Nanobody replacements against an actinomycete Lrp/AsnC family transcriptional regulator

The surface covered by this nanobody comprised a helix, the loop after it and a neighbouring strand of an Lrp/AsnC family transcriptional regulator from Actinomycetes. All structures and binding outcomes here were computed, and none was tested by experiment.

Target sequence: MDLAPAQFGFHATAYLWLTVTPGDLDATGTALSLPPETTFTAAVTGAANLLVTVTCRDTEDLYTFITTKVGVLPAVRQVEVVPVLHRLKQAGTRVHNGRLVLD

Starting nanobody: EVQLQASGGGLVQAGGSLRLSCAASRSISSLRLMGWYRQAPGKQRELVASILRTGNTLYPDSVKGRFAISRDNAENTVYLQMNSLKPEDTAVYYCNTLDSNNEFFWGQGTQVTVSS

This is the structural model for those sequences.
Amino acid sequence: MDLAPAQFGFHATAYLWLTVTPGDLDATGTALSLPPETTFTAAVTGAANLLVTVTCRDTEDLYTFITTKVGVLPAVRQVEVVPVLHRLKQAGTRVHNGRLVLD
Amino acid sequence: EVQLQASGGGLVQAGGSLRLSCAASRSISSLRLMGWYRQAPGKQRELVASILRTGNTLYPDSVKGRFAISRDNAENTVYLQMNSLKPEDTAVYYCNTLDSNNEFFWGQGTQVTVSS
Repeated sequence: MDLAPAQFGFHATAYLWLTVTPGDLDATGTALSLPPETTFTAAVTGAANLLVTVTCRDTEDLYTFITTKVGVLPAVRQVEVVPVLHRLKQAGTRVHNGRLVLD
Repeated sequence: EVQLQASGGGLVQAGGSLRLSCAASRSISSLRLMGWYRQAPGKQRELVASILRTGNTLYPDSVKGRFAISRDNAENTVYLQMNSLKPEDTAVYYCNTLDSNNEFFWGQGTQVTVSS
């Protein structure tokens, strides 16, 4: 797969699986579609009912998104975070020259 | 699950100070983040301070320089020091956490009223 150019830096993509009060699902999804970090939103079925995909610079930036954009929404009961590794040091996985490197 | 107990609210004059406490039912060192939010009547809930497990803090511009979040892992308590209070800071203040299982837990609110 293509290398992330050094001039653009490395980005972390995460899937946020949210559990939202059903009566507020549409409003919550709309609110979370607005931030520029959000690349995709969809209502889903299962334990979680809203999927939000975000692109952030690193894990700290991801939790900043969660506190400022998700945490202000009282209808959100739970956020499961599933990172897609580009440049993350989680579970022994990292990116080198834009390629996934397993430790 | 985490139970959170917020306390320390009250009535204070403009320009005064107040410290809120948020005691957790289990070790706060394992929580991913803790935060303070506020909601005034007729307004949406807003973040006023957060602190990550790493110690990094975040404040919106409306309180930056006036409010400070800190934690005491030994007491399982997170504090919000509020200085230079304004009538616009009047709200119910809530603490929350995102735990290691990625679940949000909220404390009961504590009322802060700033009179002019």

Residues were numbered sequentially along each chain, without an antibody numbering scheme. At the start, the binder's CDR1 and CDR2 lay along the target helix from E60 to T67, framework Y37 reached the target's G71 and V72, and CDR3 ran beside the strand around V79. Each mutant was made from, and compared with, the working design, meaning the best one so far.

Relative to the starting design, N102L in CDR3 was predicted to weaken the association. The asparagine had rested against the target's V79 and E80, with a backbone hydrogen bond to V79. The leucine mutant could not be placed reliably, so the cause was unclear.

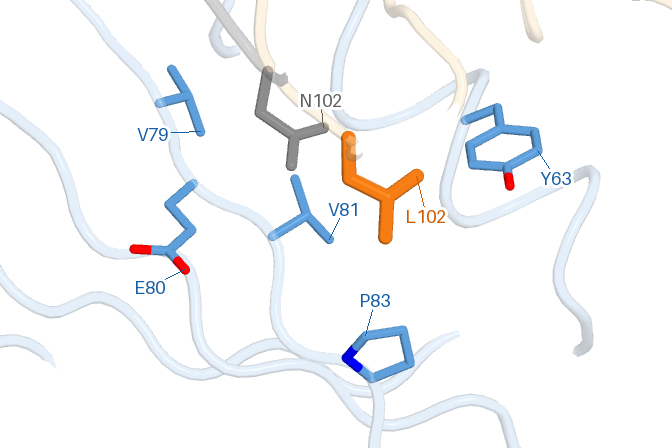
N102L near target V79, E80 and V81, with the old side chain gray, the new one orange and target residues blue. Only one of the repeated predictions is pictured each time, with dashes for its possible hydrogen bonds; the description keeps to bonds found in a majority of the models.

For S50Q in CDR2, predicted binding was weaker. The small serine had sat against the target's T67, and no dependable pose emerged with glutamine. A long, flexible amide may have fitted poorly so close to the helix.

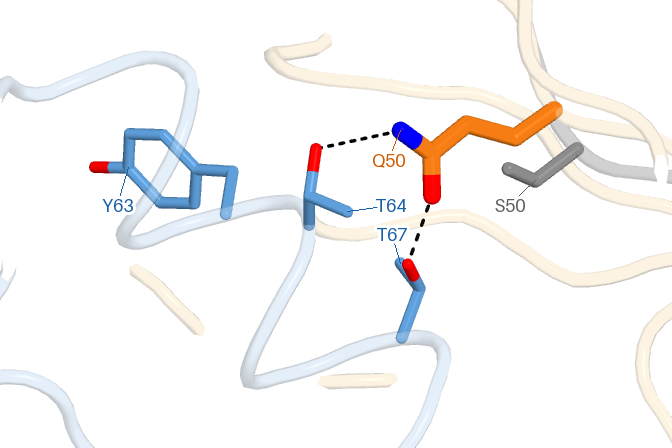
S50Q beside target Y63, T64 and T67.

L33M in CDR1 produced about the same predicted binding. Leucine had touched the target's T67, and methionine reached Y63 as well, but the wider contact brought no clear benefit and leucine stayed.

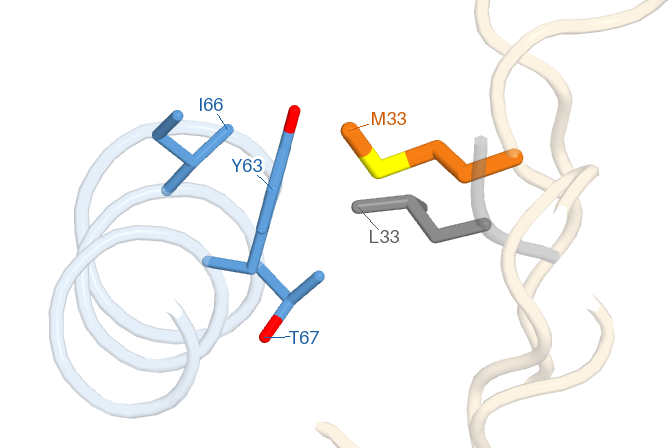
L33M beside target Y63, I66 and T67.

Relative to the working design, L98V in CDR3 weakened the modelled association. Leucine had leaned on the target's Y63. The mutant's placement was uncertain, but the shorter valine may have fallen short of that ring.

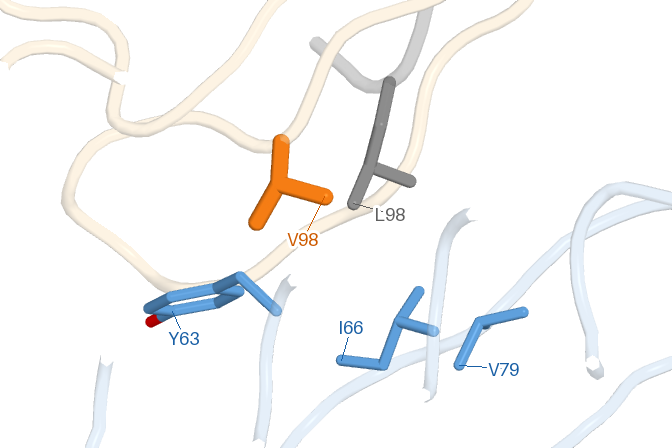
L98V near target Y63, I66 and V79.

With F104H in CDR3, the prediction was for weaker binding. Phenylalanine had nestled among the target's I66, V70, G71, V76, R77 and V79, with a backbone hydrogen bond to R77. Histidine gave no trustworthy pose, and its polar ring probably suited this largely hydrophobic patch less well.

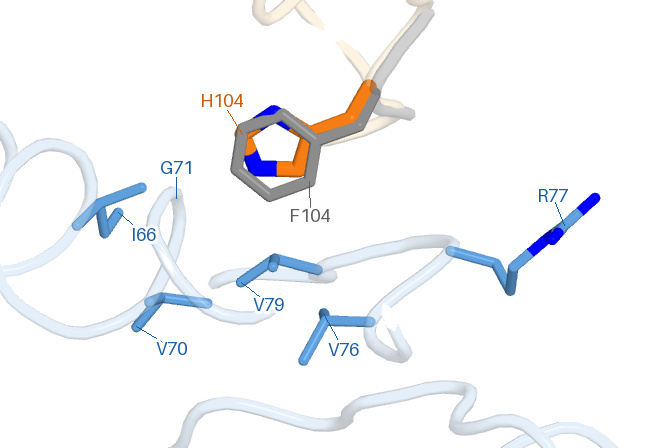
F104H, laid onto the earlier design's pose, among target I66, V70, V76 and V79.

N102Y produced tighter predicted binding and entered the working design. Tyrosine traded the asparagine's contacts with target V79 and E80 for V81 and P83, farther along the strand. Binder E103 lost touch with target Q78, while binder F104 lost V76 and its hydrogen bond to R77. A broad ring against valine and proline plausibly outweighed those losses.

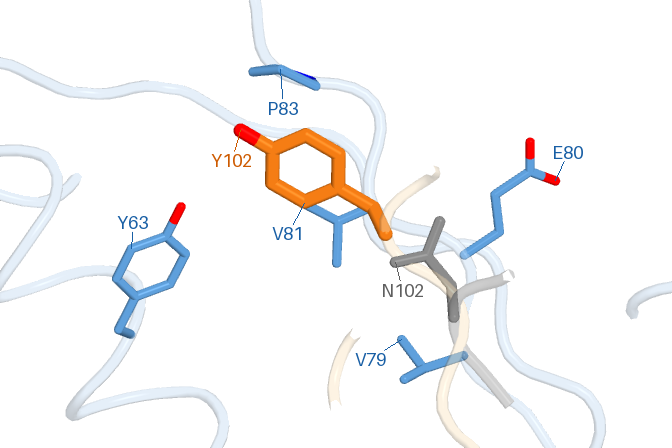
N102Y along target V79, E80, V81 and P83.

Together, L33F, L58N and Y102N were predicted to weaken the association. Binder L33 now lay against target Y63 and T67, and L58 in CDR2 only grazed T64, T67 and T68. Giving up the tyrosine contact with target V81 and P83 probably hurt, but the mutant had no reliable pose and the three effects could not be separated.

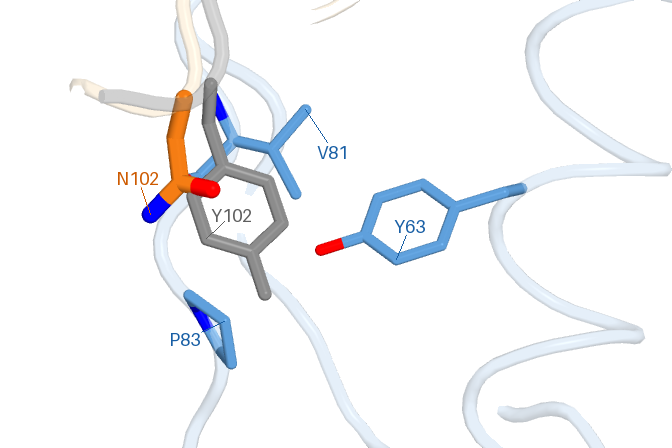
Y102N near target Y63, V81 and P83.

For T57I in CDR2, predicted binding was essentially unchanged. Neither side chain made a steady contact with the target, and threonine was kept.

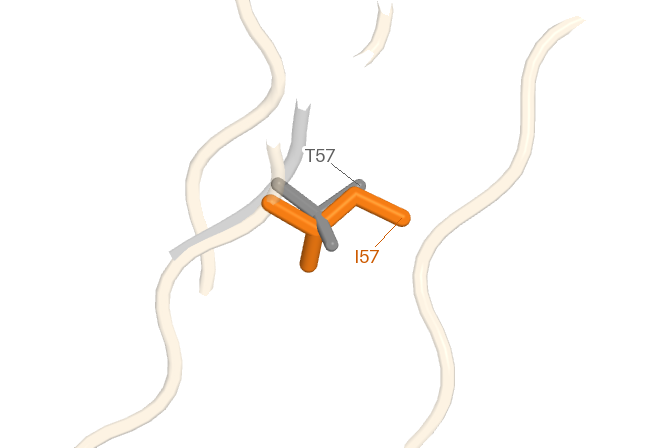
T57I, with no target residue close enough to be drawn.

L33F alone produced looser predicted binding. Leucine had fitted against the target's Y63 and T67, whereas phenylalanine left the complex poorly defined. The ring may have been hard to accommodate among the binder side chains then surrounding it.

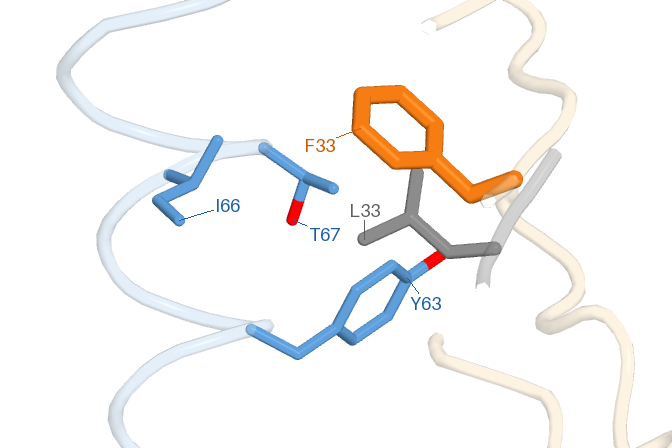
L33F beside target Y63, I66 and T67.

Relative to the working design, Y102R weakened the computed association. No convincing pose replaced the tyrosine's contact with target V81 and P83. With leucine also having failed to improve on asparagine, this suggested that the site favored a ring over mere length or hydrophobicity.

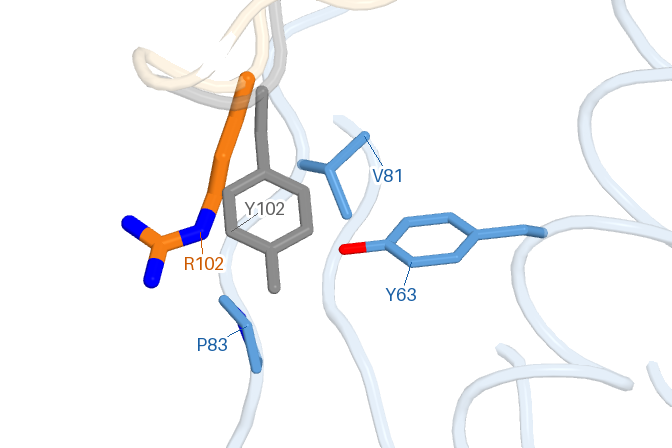
Y102R near target Y63, V81 and P83.

For L33M, now alongside Y102, predicted binding was weaker. Leucine already touched both Y63 and T67 of the target, and the methionine mutant could not be positioned with confidence. The contacts did not explain why a previously neutral replacement now carried a cost.

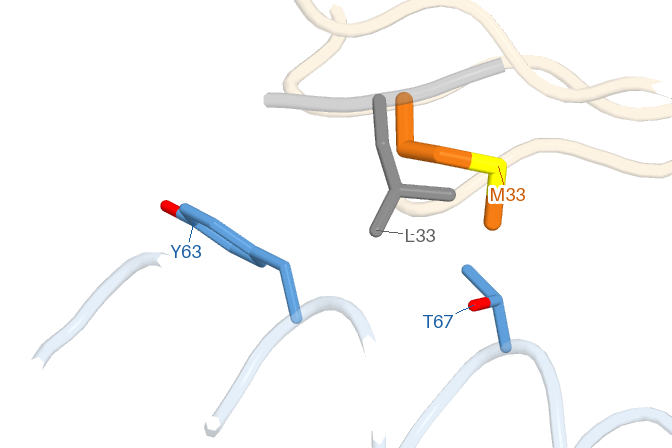
L33M beside target Y63 and T67.

L33Y produced much looser predicted binding. The leucine contacts with target Y63 and T67 gave way to an unresolved pose. Tyrosine may have shared phenylalanine's difficulty in these surroundings, with a hydroxyl to accommodate as well.

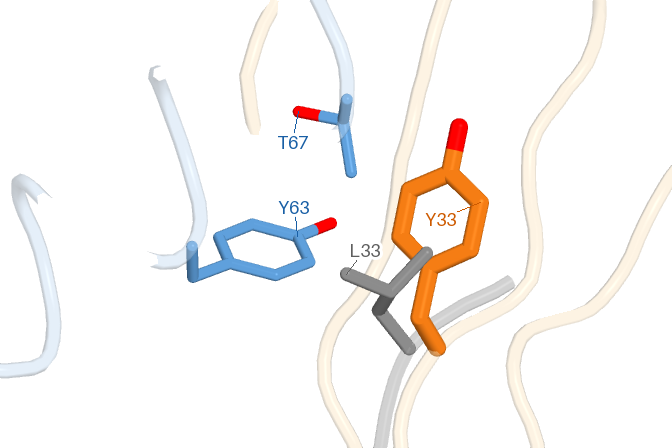
L33Y beside target Y63 and T67.

In combination, R32F, L98I and Y102L greatly weakened the predicted association. R32 in CDR1 had hydrogen-bonded to and lain against the target's Y63, binder L98 had touched the same ring, and Y102 had covered target V81 and P83. All three were disturbed at once and no credible pose remained, so none could be singled out.

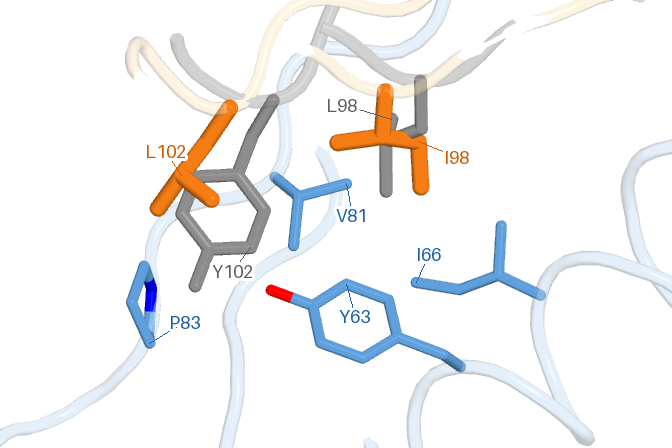
Y102L and L98I near target Y63, I66, V81 and P83.

With F104W, predicted binding stayed about level. Phenylalanine had touched the target's I66, V70 and V79, while tryptophan touched I66, G71 and V79 and hydrogen-bonded to the Q78 backbone. Binder R45 gained hydrogen bonds to the target backbone at G71 and L73, and binder L98 reached V81. However, binder Y37 lost target V72 and R45 lost P74. Gains and losses apparently cancelled, and the replacement was dropped.

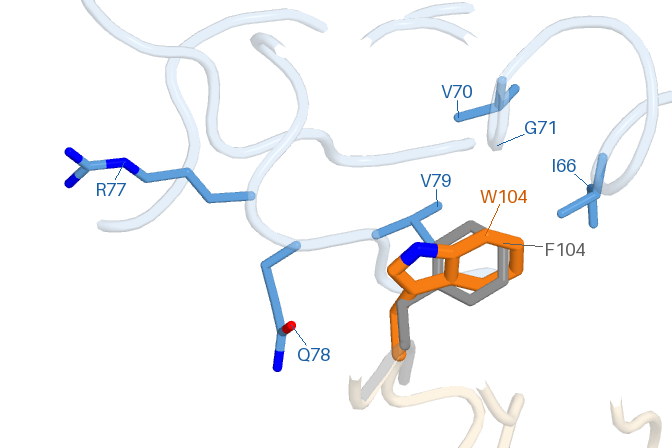
F104W among target I66, G71, Q78 and V79.

F104M produced tighter predicted binding and was carried forward. Methionine gave up target I66 and V70 but stayed against V79 and formed a backbone-to-backbone hydrogen bond with it, while binder S50 lost its contact with T67. A flexible, nonpolar side chain may have let CDR3 pair more comfortably with the target strand.

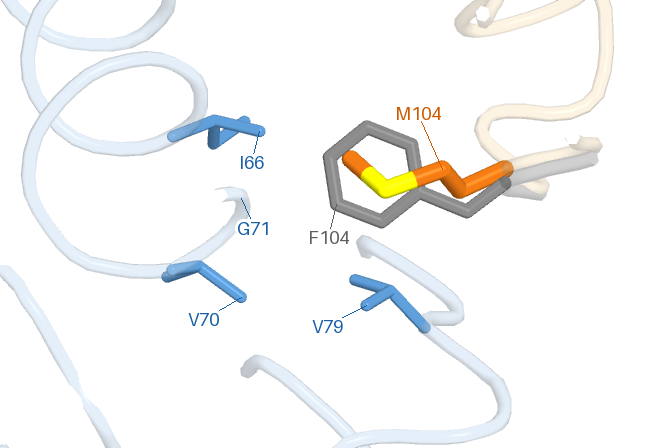
F104M near target I66, V70, G71 and V79.

Relative to the working design, R32D was predicted to weaken the association sharply. Arginine had lain against the target's Y63, and aspartate yielded no reliable pose. A short acid would cover that ring poorly and might also be repelled by the target's E60 on the same helix.

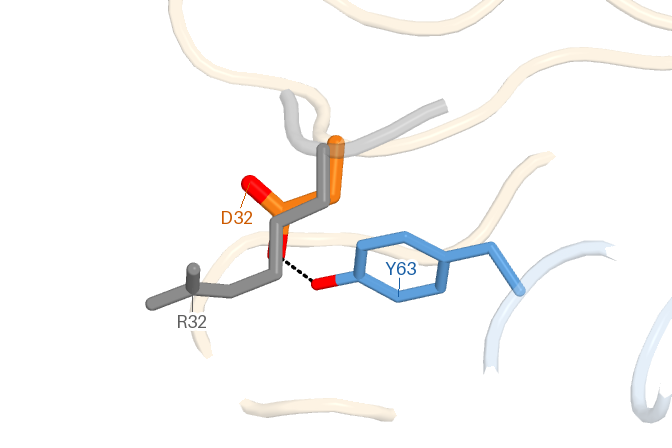
R32D beside target Y63.

For E103R in CDR3, predicted binding was far stronger, and the mutant became the working design. Glutamate had placed a negative charge close to the target's E80. Arginine only brushed V79 and E80, so the gain probably came from ending that repulsion, perhaps helped by longer-range attraction.

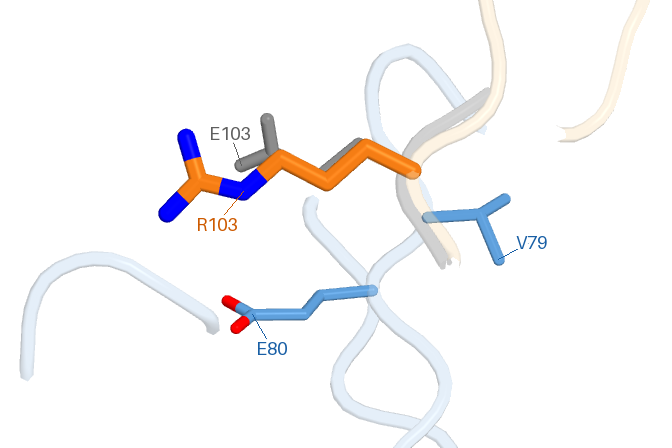
E103R beside target V79 and E80.

L33F, made on the design carrying M104 and R103, produced much looser predicted binding. The leucine contacts with target Y63 and T67 again gave way to an uncertain pose. The CDR3 changes had apparently done nothing to help the ring fit.

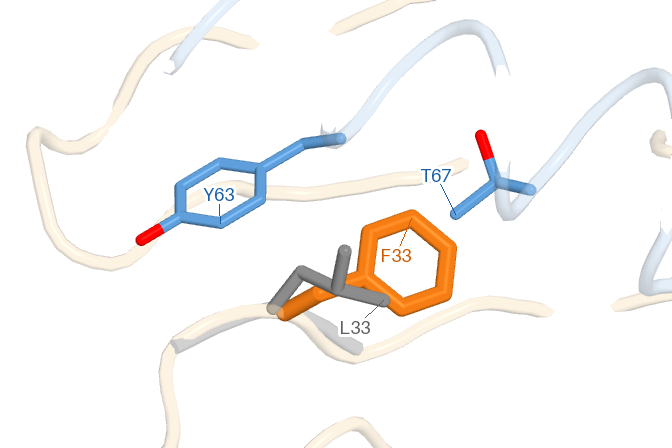
L33F beside target Y63 and T67.

Relative to the working design, L33F with S50H and L58H strengthened the predicted association, and all three were kept. F33 held the leucine's contacts with target Y63 and T67 and added I66. Where serine had only skimmed T67, H50 rested against the target's T64 and T67 and hydrogen-bonded to T67. H58 merely brushed T68, while binder N56 gained contact with target E60 and binder L98 with V81. Since L33F alone had weakened predicted binding, the histidines may have changed how its ring was seated, but neither was tried separately.

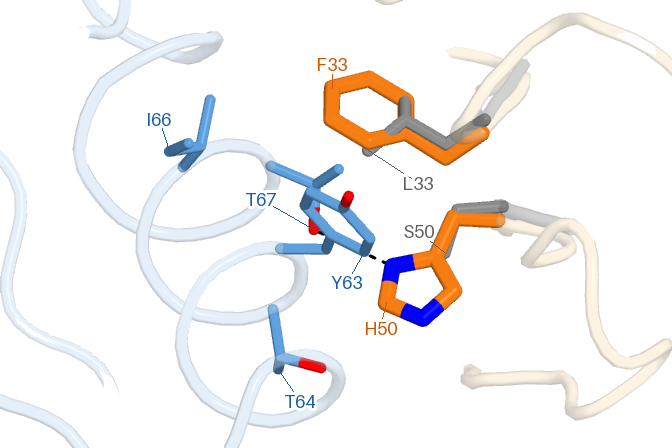
L33F and S50H against target Y63, T64, I66 and T67.

That mutant was the best design overall, carrying L33F, S50H, L58H, N102Y, E103R and F104M. Its predicted binding was far better than at the start, and its interface was modelled with confidence.

Final nanobody: EVQLQASGGGLVQAGGSLRLSCAASRSISSLRFMGWYRQAPGKQRELVAHILRTGNTHYPDSVKGRFAISRDNAENTVYLQMNSLKPEDTAVYYCNTLDSNYRMFWGQGTQVTVSS

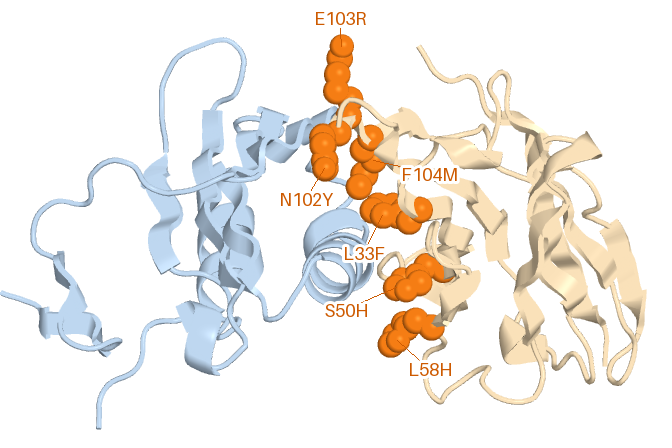
The whole final complex, with the target pale blue, the binder pale orange and the side chains that differ from the start as orange spheres.

Along the target helix, the predictions favored surrounding Y63 with long or hydrophobic side chains, supplied by binder R32, F33, L52 and L98. An acid at binder position 32 and a shorter residue at 98 were disfavored. Position 33 depended on its neighbours: leucine was the safer choice beside S50 and L58, and phenylalanine was favored only with H50 and H58. Glutamine at 50 was disfavored. Binder T54 and N56 hydrogen-bonded to target E60, and framework Y37, R45, L47 and W106 covered the stretch from T67 to P74, though none of these was varied.

Along the target strand, the predictions favored tyrosine at binder position 102 over V81 and P83, and flexible, nonpolar methionine at 104 against V79, each also bonded backbone to backbone with the strand in the final model. Leucine or arginine at 102 and histidine at 104 were best avoided. The largest predicted gain from a single replacement came at 103, where the models favored arginine over an acid facing the target's E80.